Target, a bacterial RNA 2',3'-cyclic phosphodiesterase: MKDEAVRAFAAVAVHEPPVVAALRAATTSLGDVRGVKWVRPDQLHFTLKFLGEVPADRVPAARRALGAAVSGLWAFDLFLSGLGAFPPGGPPRVVWAGCGEGREALEALAARVDAEMAAEGFPAESRPFAAHLTLGRVKDPRAARGLRERLAARDAGAFGRVRVAEVVLFRSRLSPAGPSYEPIGSFPLAG

Starting design, a 63-residue minibinder: MSEEAARQLDIAREDLRYLIKRGRASSELVSRYERLASRLARGEEVSEEELEDLEDRLDYAFQ

Co-folded model of the target and the binder:
Amino acid sequence: MKDEAVRAFAAVAVHEPPVVAALRAATTSLGDVRGVKWVRPDQLHFTLKFLGEVPADRVPAARRALGAAVSGLWAFDLFLSGLGAFPPGGPPRVVWAGCGEGREALEALAARVDAEMAAEGFPAESRPFAAHLTLGRVKDPRAARGLRERLAARDAGAFGRVRVAEVVLFRSRLSPAGPSYEPIGSFPLAG
Amino acid sequence: MSEEAARQLDIAREDLRYLIKRGRASSELVSRYERLASRLARGEEVSEEELEDLEDRLDYAFQ
Repeated sequence: MKDEAVRAFAAVAVHEPPVVAALRAATTSLGDVRGVKWVRPDQLHFTLKFLGEVPADRVPAARRALGAAVSGLWAFDLFLSGLGAFPPGGPPRVVWAGCGEGREALEALAARVDAEMAAEGFPAESRPFAAHLTLGRVKDPRAARGLRERLAARDAGAFGRVRVAEVVLFRSRLSPAGPSYEPIGSFPLAG
Repeated sequence: MSEEAARQLDIAREDLRYLIKRGRASSELVSRYERLASRLARGEEVSEEELEDLEDRLDYAFQ
């Protein structure tokens, strides 16, 4: 019974081919930066809420929460721009793309997801949502030396428009070949 | 592989120090790190899947 936990997260997937191409071009333009594991283009997303291990019999509660979170909300545009890294100072560990216009709507959606998940008994977030799209993680800081300088030398990017029209509940499976994401629920916004 | 796991856990420890200082590390995240570090210290194997799981959680915490 406990062995049937589902590792899950709620997200907005990024599929628009011009956006995906622009993000790929941005990571490629950083040059031959070894030591970074880049997110696959077909796995780009904004995580709204990471649930971790969810008992299989609690997955319906997560689905109810997401249905409630999107209820009555219209689809909106989100414009991606800017590259950065966490932490903001010192050696970078996570490379990300930011967003401009539409960011407040995405933050409001994330807050509704967190509130509805809390109403279903999932732990509430203790900190505000910070919208950004993970592009890669530094696996070997020595091999990735120079990454922050390359990020700083690059012009701020504009990566295009994402239509936020649904929230997806993903099951995450980890393997030596990397993660795989399986949709286990889709929750469309209006419009 | 155990040498690479040790290196990855050292990196994770530094990430966790930063996150704790900023109030972004949950007790669950700390416990997950500690369990893997303890297993490695006892000479047990830590799989790449387990390291990736920890790294995903650290990435989320940076957000």

The site is rich in positive charge, with target Arg7, Lys37, Arg93, Arg127, Arg137 and Lys139 surrounding hydrophobic residues such as Phe50, Phe86 and Val94. The binder meets it mainly with its first helix and its acidic third helix. Nothing here is measured: structures and outcomes alike come from computation.

## Mutant 1: positions 8 and 18

In the modelled complex, p.Gln8Arg + p.Tyr18Trp binds about as favorably as the running best, for now the starting design. On helix 1, Trp18 rests against target Pro87 just as tyrosine does, so the larger ring finds no new partner. Arg8 gives up glutamine's hydrogen bond to the backbone of target Lys139, at no evident net cost. Neither replacement is kept.

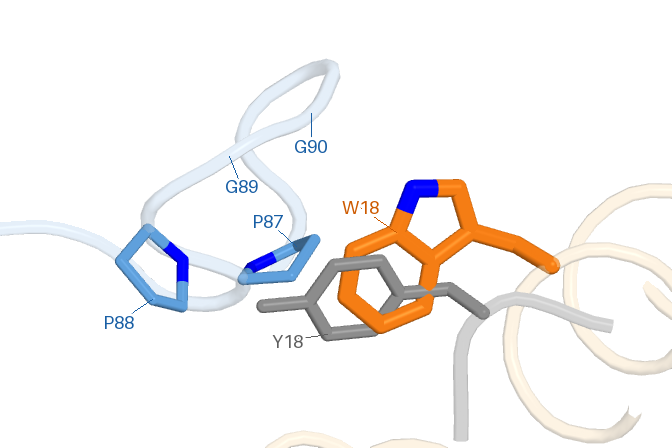
Binder p.Tyr18Trp near target Pro87 and Pro88, with the old side chain gray, the new one orange and target residues blue. Here and below, any dashes link polar atoms that lie close in one sampled model; the text counts only contacts that most of the models share.

## Mutant 2: positions 24, 49 and 59

Relative to the running best, p.Arg24Tyr + p.Glu49Met + p.Asp59Pro makes a poorer predicted binder. Loop residue Tyr24 and helix 3 residue Met49 keep their predecessors' packing partners. Pro59, however, loses aspartate's salt bridge to target Arg137, and neighboring binder Tyr60 lets go of target Phe50 and Glu125. Proline cannot donate a backbone hydrogen bond, so it may unsettle helix 3.

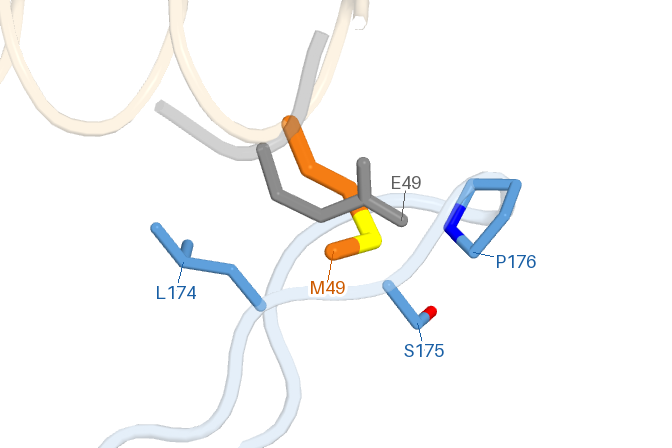
Binder p.Glu49Met beside target Leu174, Ser175 and Pro176.

## Mutant 3: positions 8, 49 and 57

Introducing p.Gln8Glu + p.Glu49Ser + p.Arg57Phe produces a computed loss in binding. Phe57, on helix 3, preserves arginine's packing against target Phe50 but cannot form its salt bridge to target Glu53. Glu8 trades the backbone hydrogen bond for a salt bridge to target Lys139. Little Ser49 hydrogen-bonds to the target's Ser175 backbone but no longer reaches Pro176. The new polar contacts apparently fail to cover the losses.

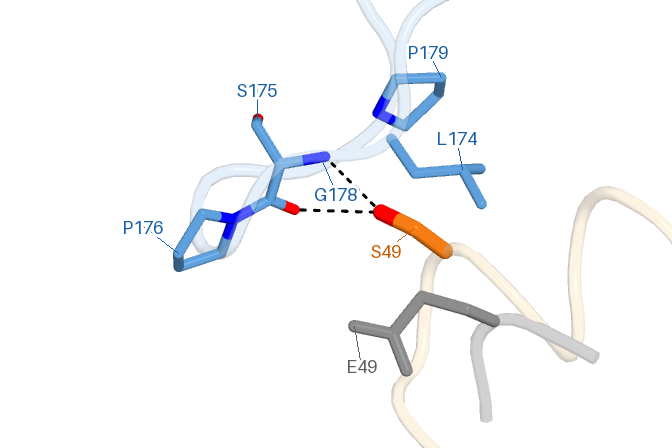
Binder p.Glu49Ser beside target Leu174, Ser175 and Pro176.

## Mutant 4: positions 50 and 62

For p.Glu50Asp + p.Phe62Tyr, the binding prediction is strongly favorable. Near the end of helix 3, Tyr62 keeps phenylalanine's contact with target Phe86 and exchanges Pro87 and Arg93 for Val94. Elsewhere, binder Tyr18 gains target Pro88, and binder Arg24 hydrogen-bonds to the backbone of target Pro128. Binder position 50 has no steady contact either way, which suggests that the tyrosine reseats the binder, though neither change is tested alone. Both enter the running best.

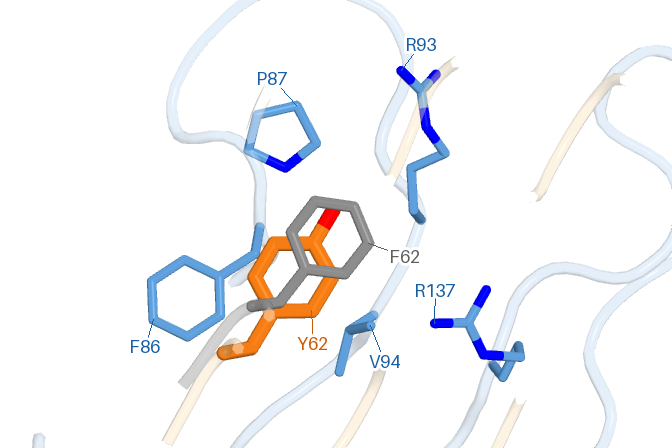
Binder p.Phe62Tyr among target Phe86, Pro87, Arg93, Val94 and Arg137.

## Mutant 5: positions 18 and 57

With p.Tyr18Ile + p.Arg57Pro, the design is expected to bind much worse. Ile18 loses the contact that tyrosine's flat ring makes with target Pro87 and Pro88. Pro57 still touches target Phe50, but drops the salt bridge to target Glu53 and puts a helix breaker inside helix 3. Either could be costly.

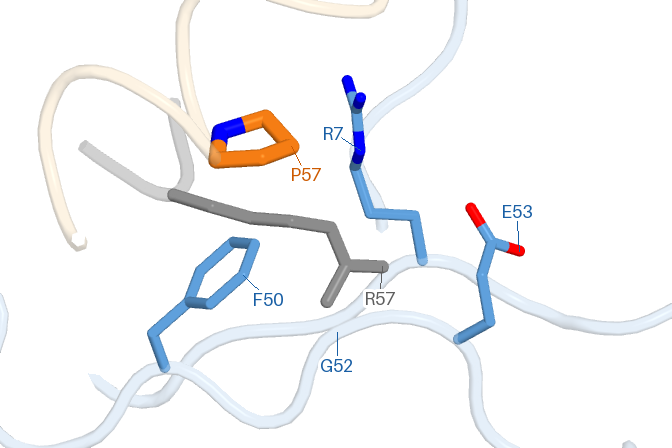
Binder p.Arg57Pro near target Arg7, Phe50 and Glu53.

## Mutant 6: positions 32 and 57

Next comes p.Arg32Lys + p.Arg57Tyr, and predicted affinity goes down. Lys32, on helix 2, maintains the salt bridge to target Glu53. Tyr57 lies against target Phe50 and swaps arginine's salt bridge for a hydrogen bond to the Glu53 backbone. Farther off, binder Tyr18 and Arg24 lose their newly gained contacts, hinting at a shift in the whole fit.

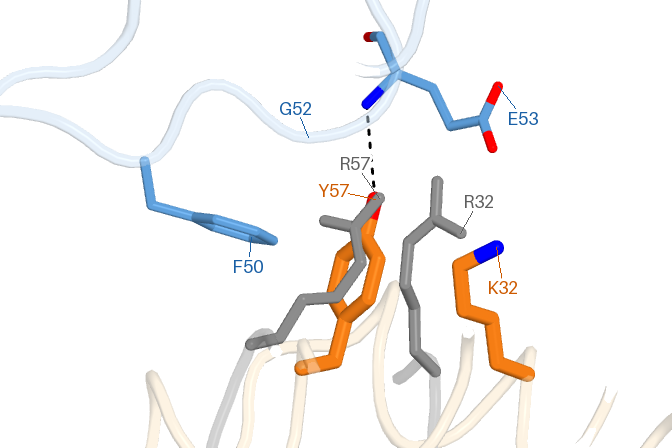
Binder p.Arg57Tyr and p.Arg32Lys near target Phe50, Gly52 and Glu53.

## Mutant 7: positions 24 and 32

In simulation, p.Arg24Met + p.Arg32Asn binds far less favorably than the running best. Met24 stays against target Arg127 and removes a pairing of like charges, but its side chain cannot donate a hydrogen bond to target Pro128. Short, neutral Asn32 loses target Glu53, as does binder Arg57. Easing repulsion seems not to compensate for the missing polar contacts.

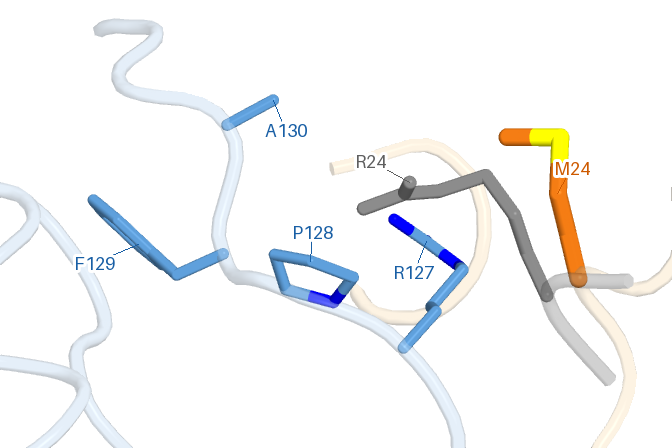
Binder p.Arg24Met beside target Arg127, Pro128 and Phe129.

## Mutant 8: positions 15, 23 and 48

Compared with the running best, p.Asp15Trp + p.Gly23Ser + p.Glu48Leu gives a much poorer binder in the model. On helix 1, Trp15 spreads across target Pro92, Arg93, Val138 and Pro141, but forfeits aspartate's salt bridges to Arg93 and Arg137. Leu48 settles against target Pro176, while Ser23 loses glycine's faint contact and may restrict the loop. Added hydrophobic bulk looks like a poor trade for charge pairing here.

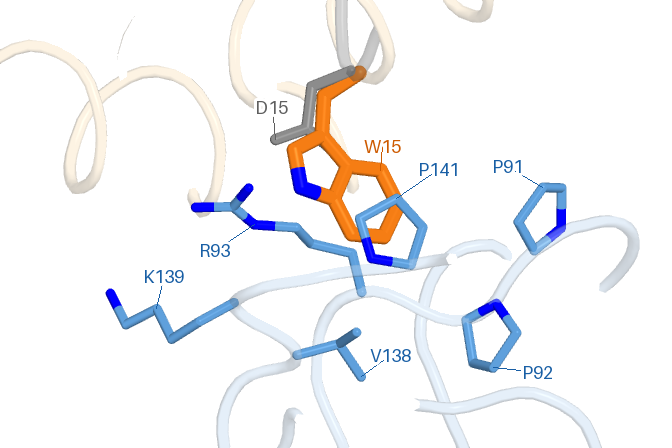
Binder p.Asp15Trp near target Pro92, Arg93, Val138 and Pro141, with the old binder laid onto the new pose.

## Mutant 9: positions 7, 14 and 46

Added to the running best, p.Arg7Phe + p.Glu14Gly + p.Val46Ile produces a predicted gain in binding. On helix 1, binder Arg7 only grazes target Lys139, whereas Phe7 packs against target Asp140. Removing a positive charge near a lysine may also help. Position 14 still just brushes target Arg93, and loop position 46 has no steady contact, so the contacts say little about their share. All three are carried forward.

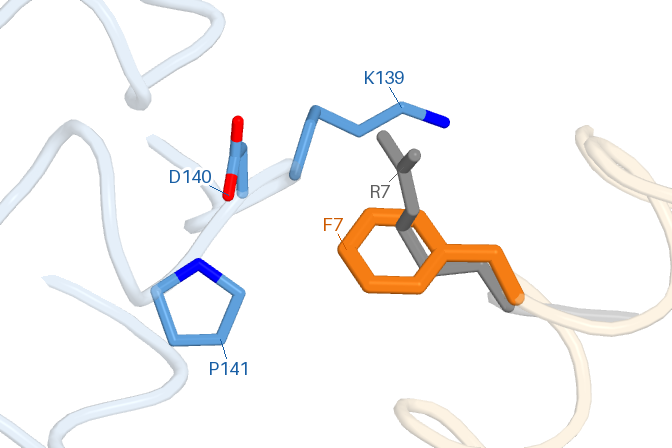
Binder p.Arg7Phe beside target Lys139, Asp140 and Pro141.

## Mutant 10: positions 10, 52 and 57

The computed verdict on p.Asp10Glu + p.Glu52Asp + p.Arg57Tyr is strongly unfavorable for binding. Binder position 10 makes no steady contact, and Asp52 on helix 3 retains target Leu174. Tyr57 packs against target Arg7 and Phe50, again reaching the Glu53 backbone in place of the salt bridge. Binder Arg24 loses target Pro128 and binder Gln63 loses target Phe129, so the disturbance appears to spread.

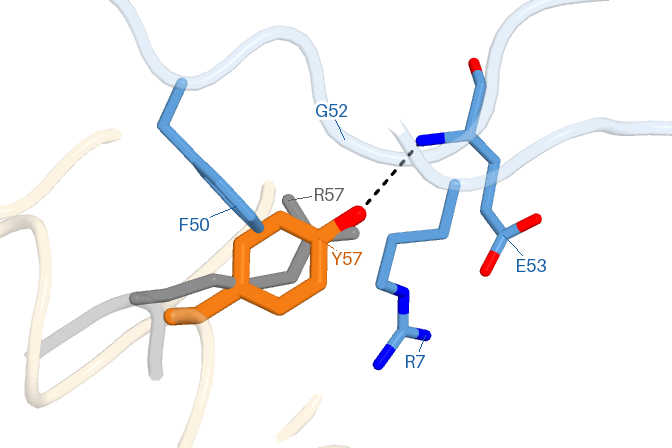
Binder p.Arg57Tyr among target Arg7, Phe50 and Glu53.

## Mutant 11: positions 8, 58 and 61

As for p.Gln8Glu + p.Leu58Phe + p.Ala61Gly, the modelled design ends up binding much worse. Glu8 again exchanges its backbone hydrogen bond for a salt bridge to target Lys139. On helix 3, Phe58 loses leucine's light touch on target Arg137, and Gly61, like alanine, only skims target Arg127. These small differences hardly explain the drop, though glycine may loosen the helix.

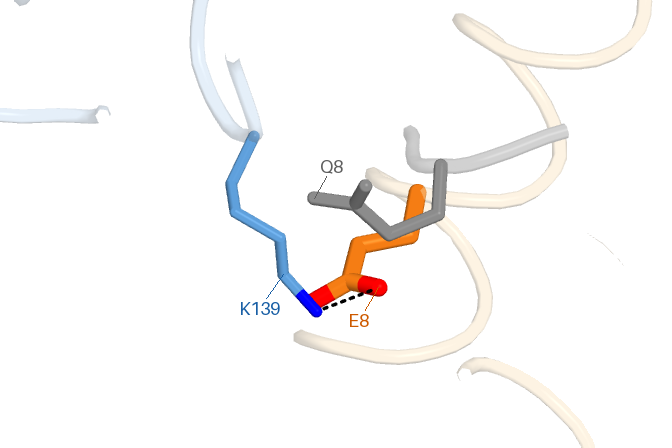
Binder p.Gln8Glu beside target Lys139.

## Mutant 12: positions 11, 32 and 55

With p.Ile11Leu + p.Arg32Leu + p.Glu55Phe, predicted affinity stays about level. Leu11 covers target Arg93 and Pro141 as isoleucine does. Phe55 keeps packing against target Arg137 and adds a hydrogen bond through its own backbone, but loses glutamate's salt bridge to target Lys139. Leu32 leaves target Glu53, and binder Arg57 does too, so those bridges are not indispensable. New ones from binder Glu52 and Asp56 to target Arg137 may compensate. The running best stands.

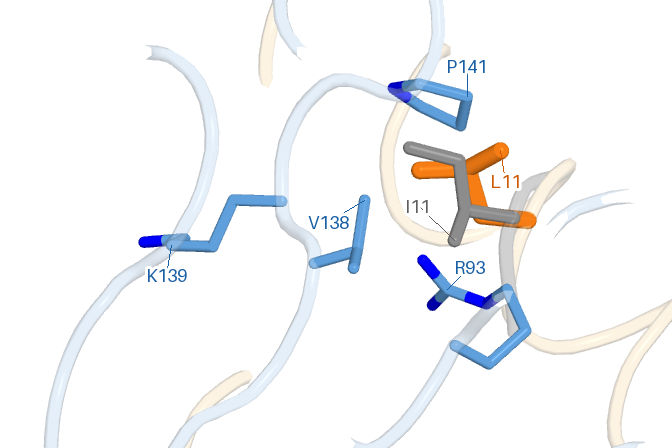
Binder p.Ile11Leu near target Arg93 and Pro141.

## Mutant 13: positions 52, 59 and 63

The simulated complex has p.Glu52Lys + p.Asp59Glu + p.Gln63His binding far less favorably than the running best. Lys52 brings positive charge close to target Arg137, a likely penalty. Glu59 keeps the salt bridge to that arginine and also reaches target Val94 and Thr134. At the binder's tail, His63 moves to target Ala130 and His132, abandoning glutamine's contacts with Thr47, Arg127 and Phe129. Any benefit from the longer acid is masked.

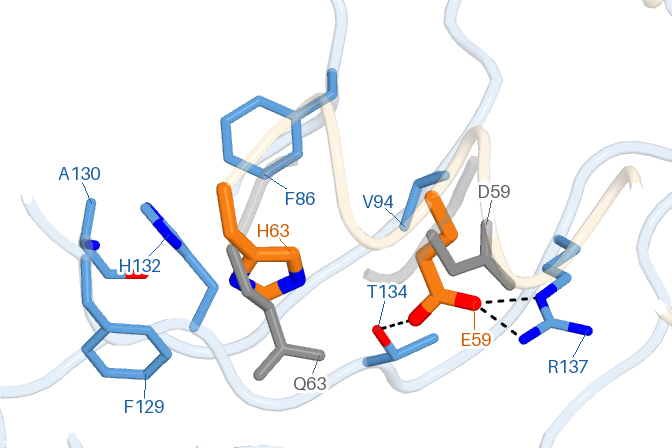
Binder p.Gln63His and p.Asp59Glu near target Phe129, His132, Thr134 and Arg137.

## Mutant 14: positions 8, 23 and 61

Against the running best, p.Gln8Glu + p.Gly23Glu + p.Ala61Ser makes a weaker predicted binder. Glu8 once more pairs with the charge of target Lys139 instead of its backbone, while Glu23 and Ser61 hardly touch target Arg127. Every mutant carrying Glu8 has fallen behind, but always with other replacements, and losing the loop glycine could matter here too.

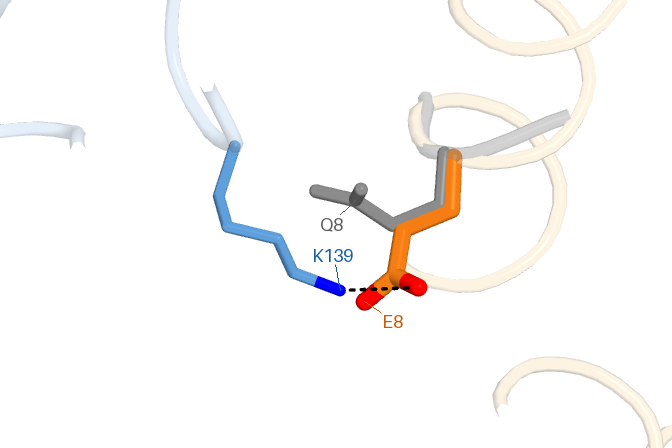
Binder p.Gln8Glu next to target Lys139.

## Mutant 15: positions 8, 51 and 57

Introducing p.Gln8Phe + p.Leu51Met + p.Arg57Tyr produces a large loss in computed binding. Phe8 cannot make glutamine's hydrogen bond and finds no steady partner, and binder position 51 has none before or after. Tyr57 retains only target Phe50. Binder Arg24 again loses target Pro128, as in each Tyr57 mutant so far.

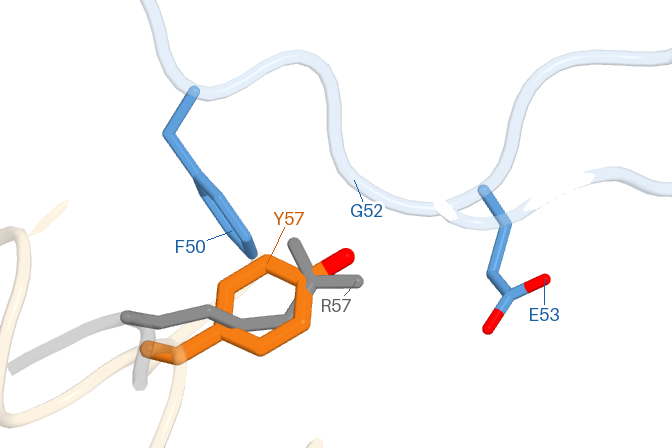
Binder p.Arg57Tyr near target Phe50, Gly52 and Glu53.

## Mutant 16: positions 52 and 57

For p.Glu52Asp + p.Arg57Tyr, the binding forecast is strongly unfavorable. The shorter Asp52 only grazes target Leu174, and Tyr57 packs against target Arg7 and Phe50 without bonding to Glu53. This is mutant 10 minus p.Asp10Glu, so that replacement is not needed for the drop. Tyr57 is the stronger suspect, since it also fares poorly without Asp52.

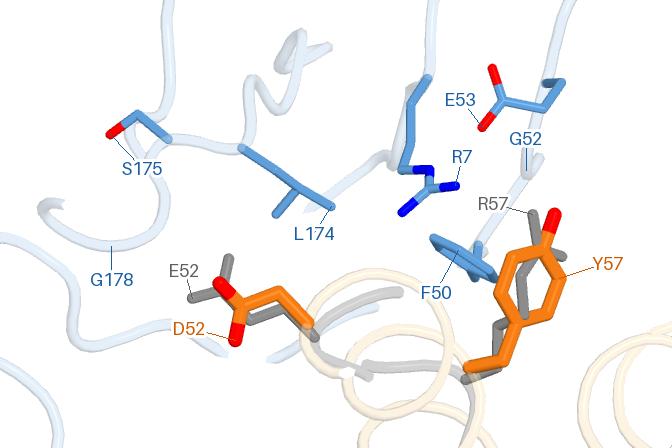
Binder p.Arg57Tyr and p.Glu52Asp near target Arg7, Phe50, Glu53 and Leu174.

## Mutant 17: positions 24, 32 and 52

With p.Arg24Asn + p.Arg32Lys + p.Glu52Asp, the design is expected to bind worse. Asn24 stays against target Arg127 but misses the Pro128 backbone, probably for lack of reach. Lys32 and binder Arg57 both lose target Glu53. Asp52 trades target Leu174 for a salt bridge to Lys37, which apparently does not make up the difference.

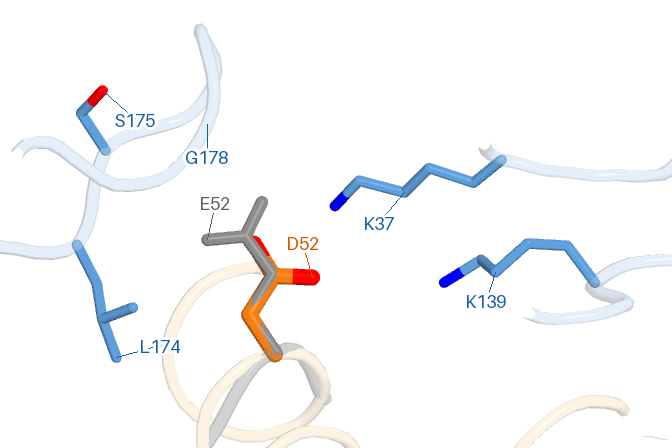
Binder p.Glu52Asp near target Lys37 and Leu174.

## What the predictions favor

The best design overall is mutant 9, which carries p.Arg7Phe + p.Glu14Gly + p.Val46Ile + p.Glu50Asp + p.Phe62Tyr. It is predicted to bind far better than the starting design, with a confidently modelled interface.

Final sequence: MSEEAAFQLDIARGDLRYLIKRGRASSELVSRYERLASRLARGEEISEEDLEDLEDRLDYAYQ

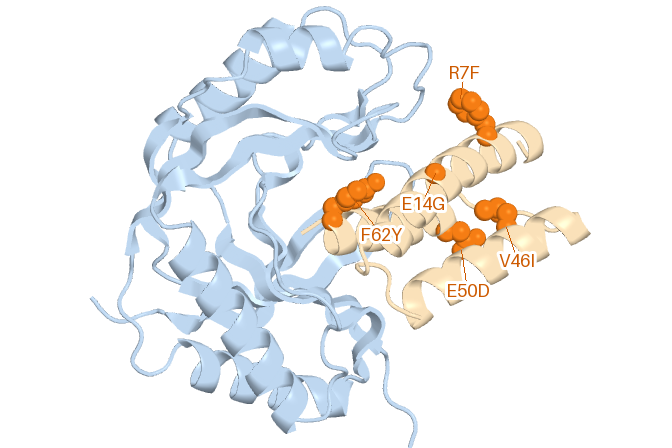
The whole final complex, with the target pale blue, the binder pale orange and side chains that differ from the start as orange spheres.

The predictions favor acids facing the target's positive charges: binder Asp15 and Asp59 at target Arg137, binder Asp53 and Asp56 at target Arg7, and, less strictly, binder Glu55 at target Lys139. Rings supply much of the packing, with binder Tyr62 on target Phe86 and Val94, Tyr60 on target Phe50, Tyr18 on the target's Pro87 and Pro88, and Phe7 on target Asp140. An aliphatic side chain at binder position 11 covers target Arg93 and Pro141.

They also favor keeping binder Arg24, which reaches the target's Pro128 backbone, and binder Arg57, which spans target Phe50 and Glu53. Every mutant replacing either falls behind, although both sit near like charges. Binder Arg32 seems more negotiable, while glutamines at binder positions 8 and 63 offer hydrogen bonds to the target's backbone.

The changes to avoid are proline or glycine in helix 3, positive charge at binder position 52, a bulky hydrophobe at 15, an aromatic ring at 57 and glutamate at 8. Because replacements always come in groups, each of these preferences remains an inference from the predictions.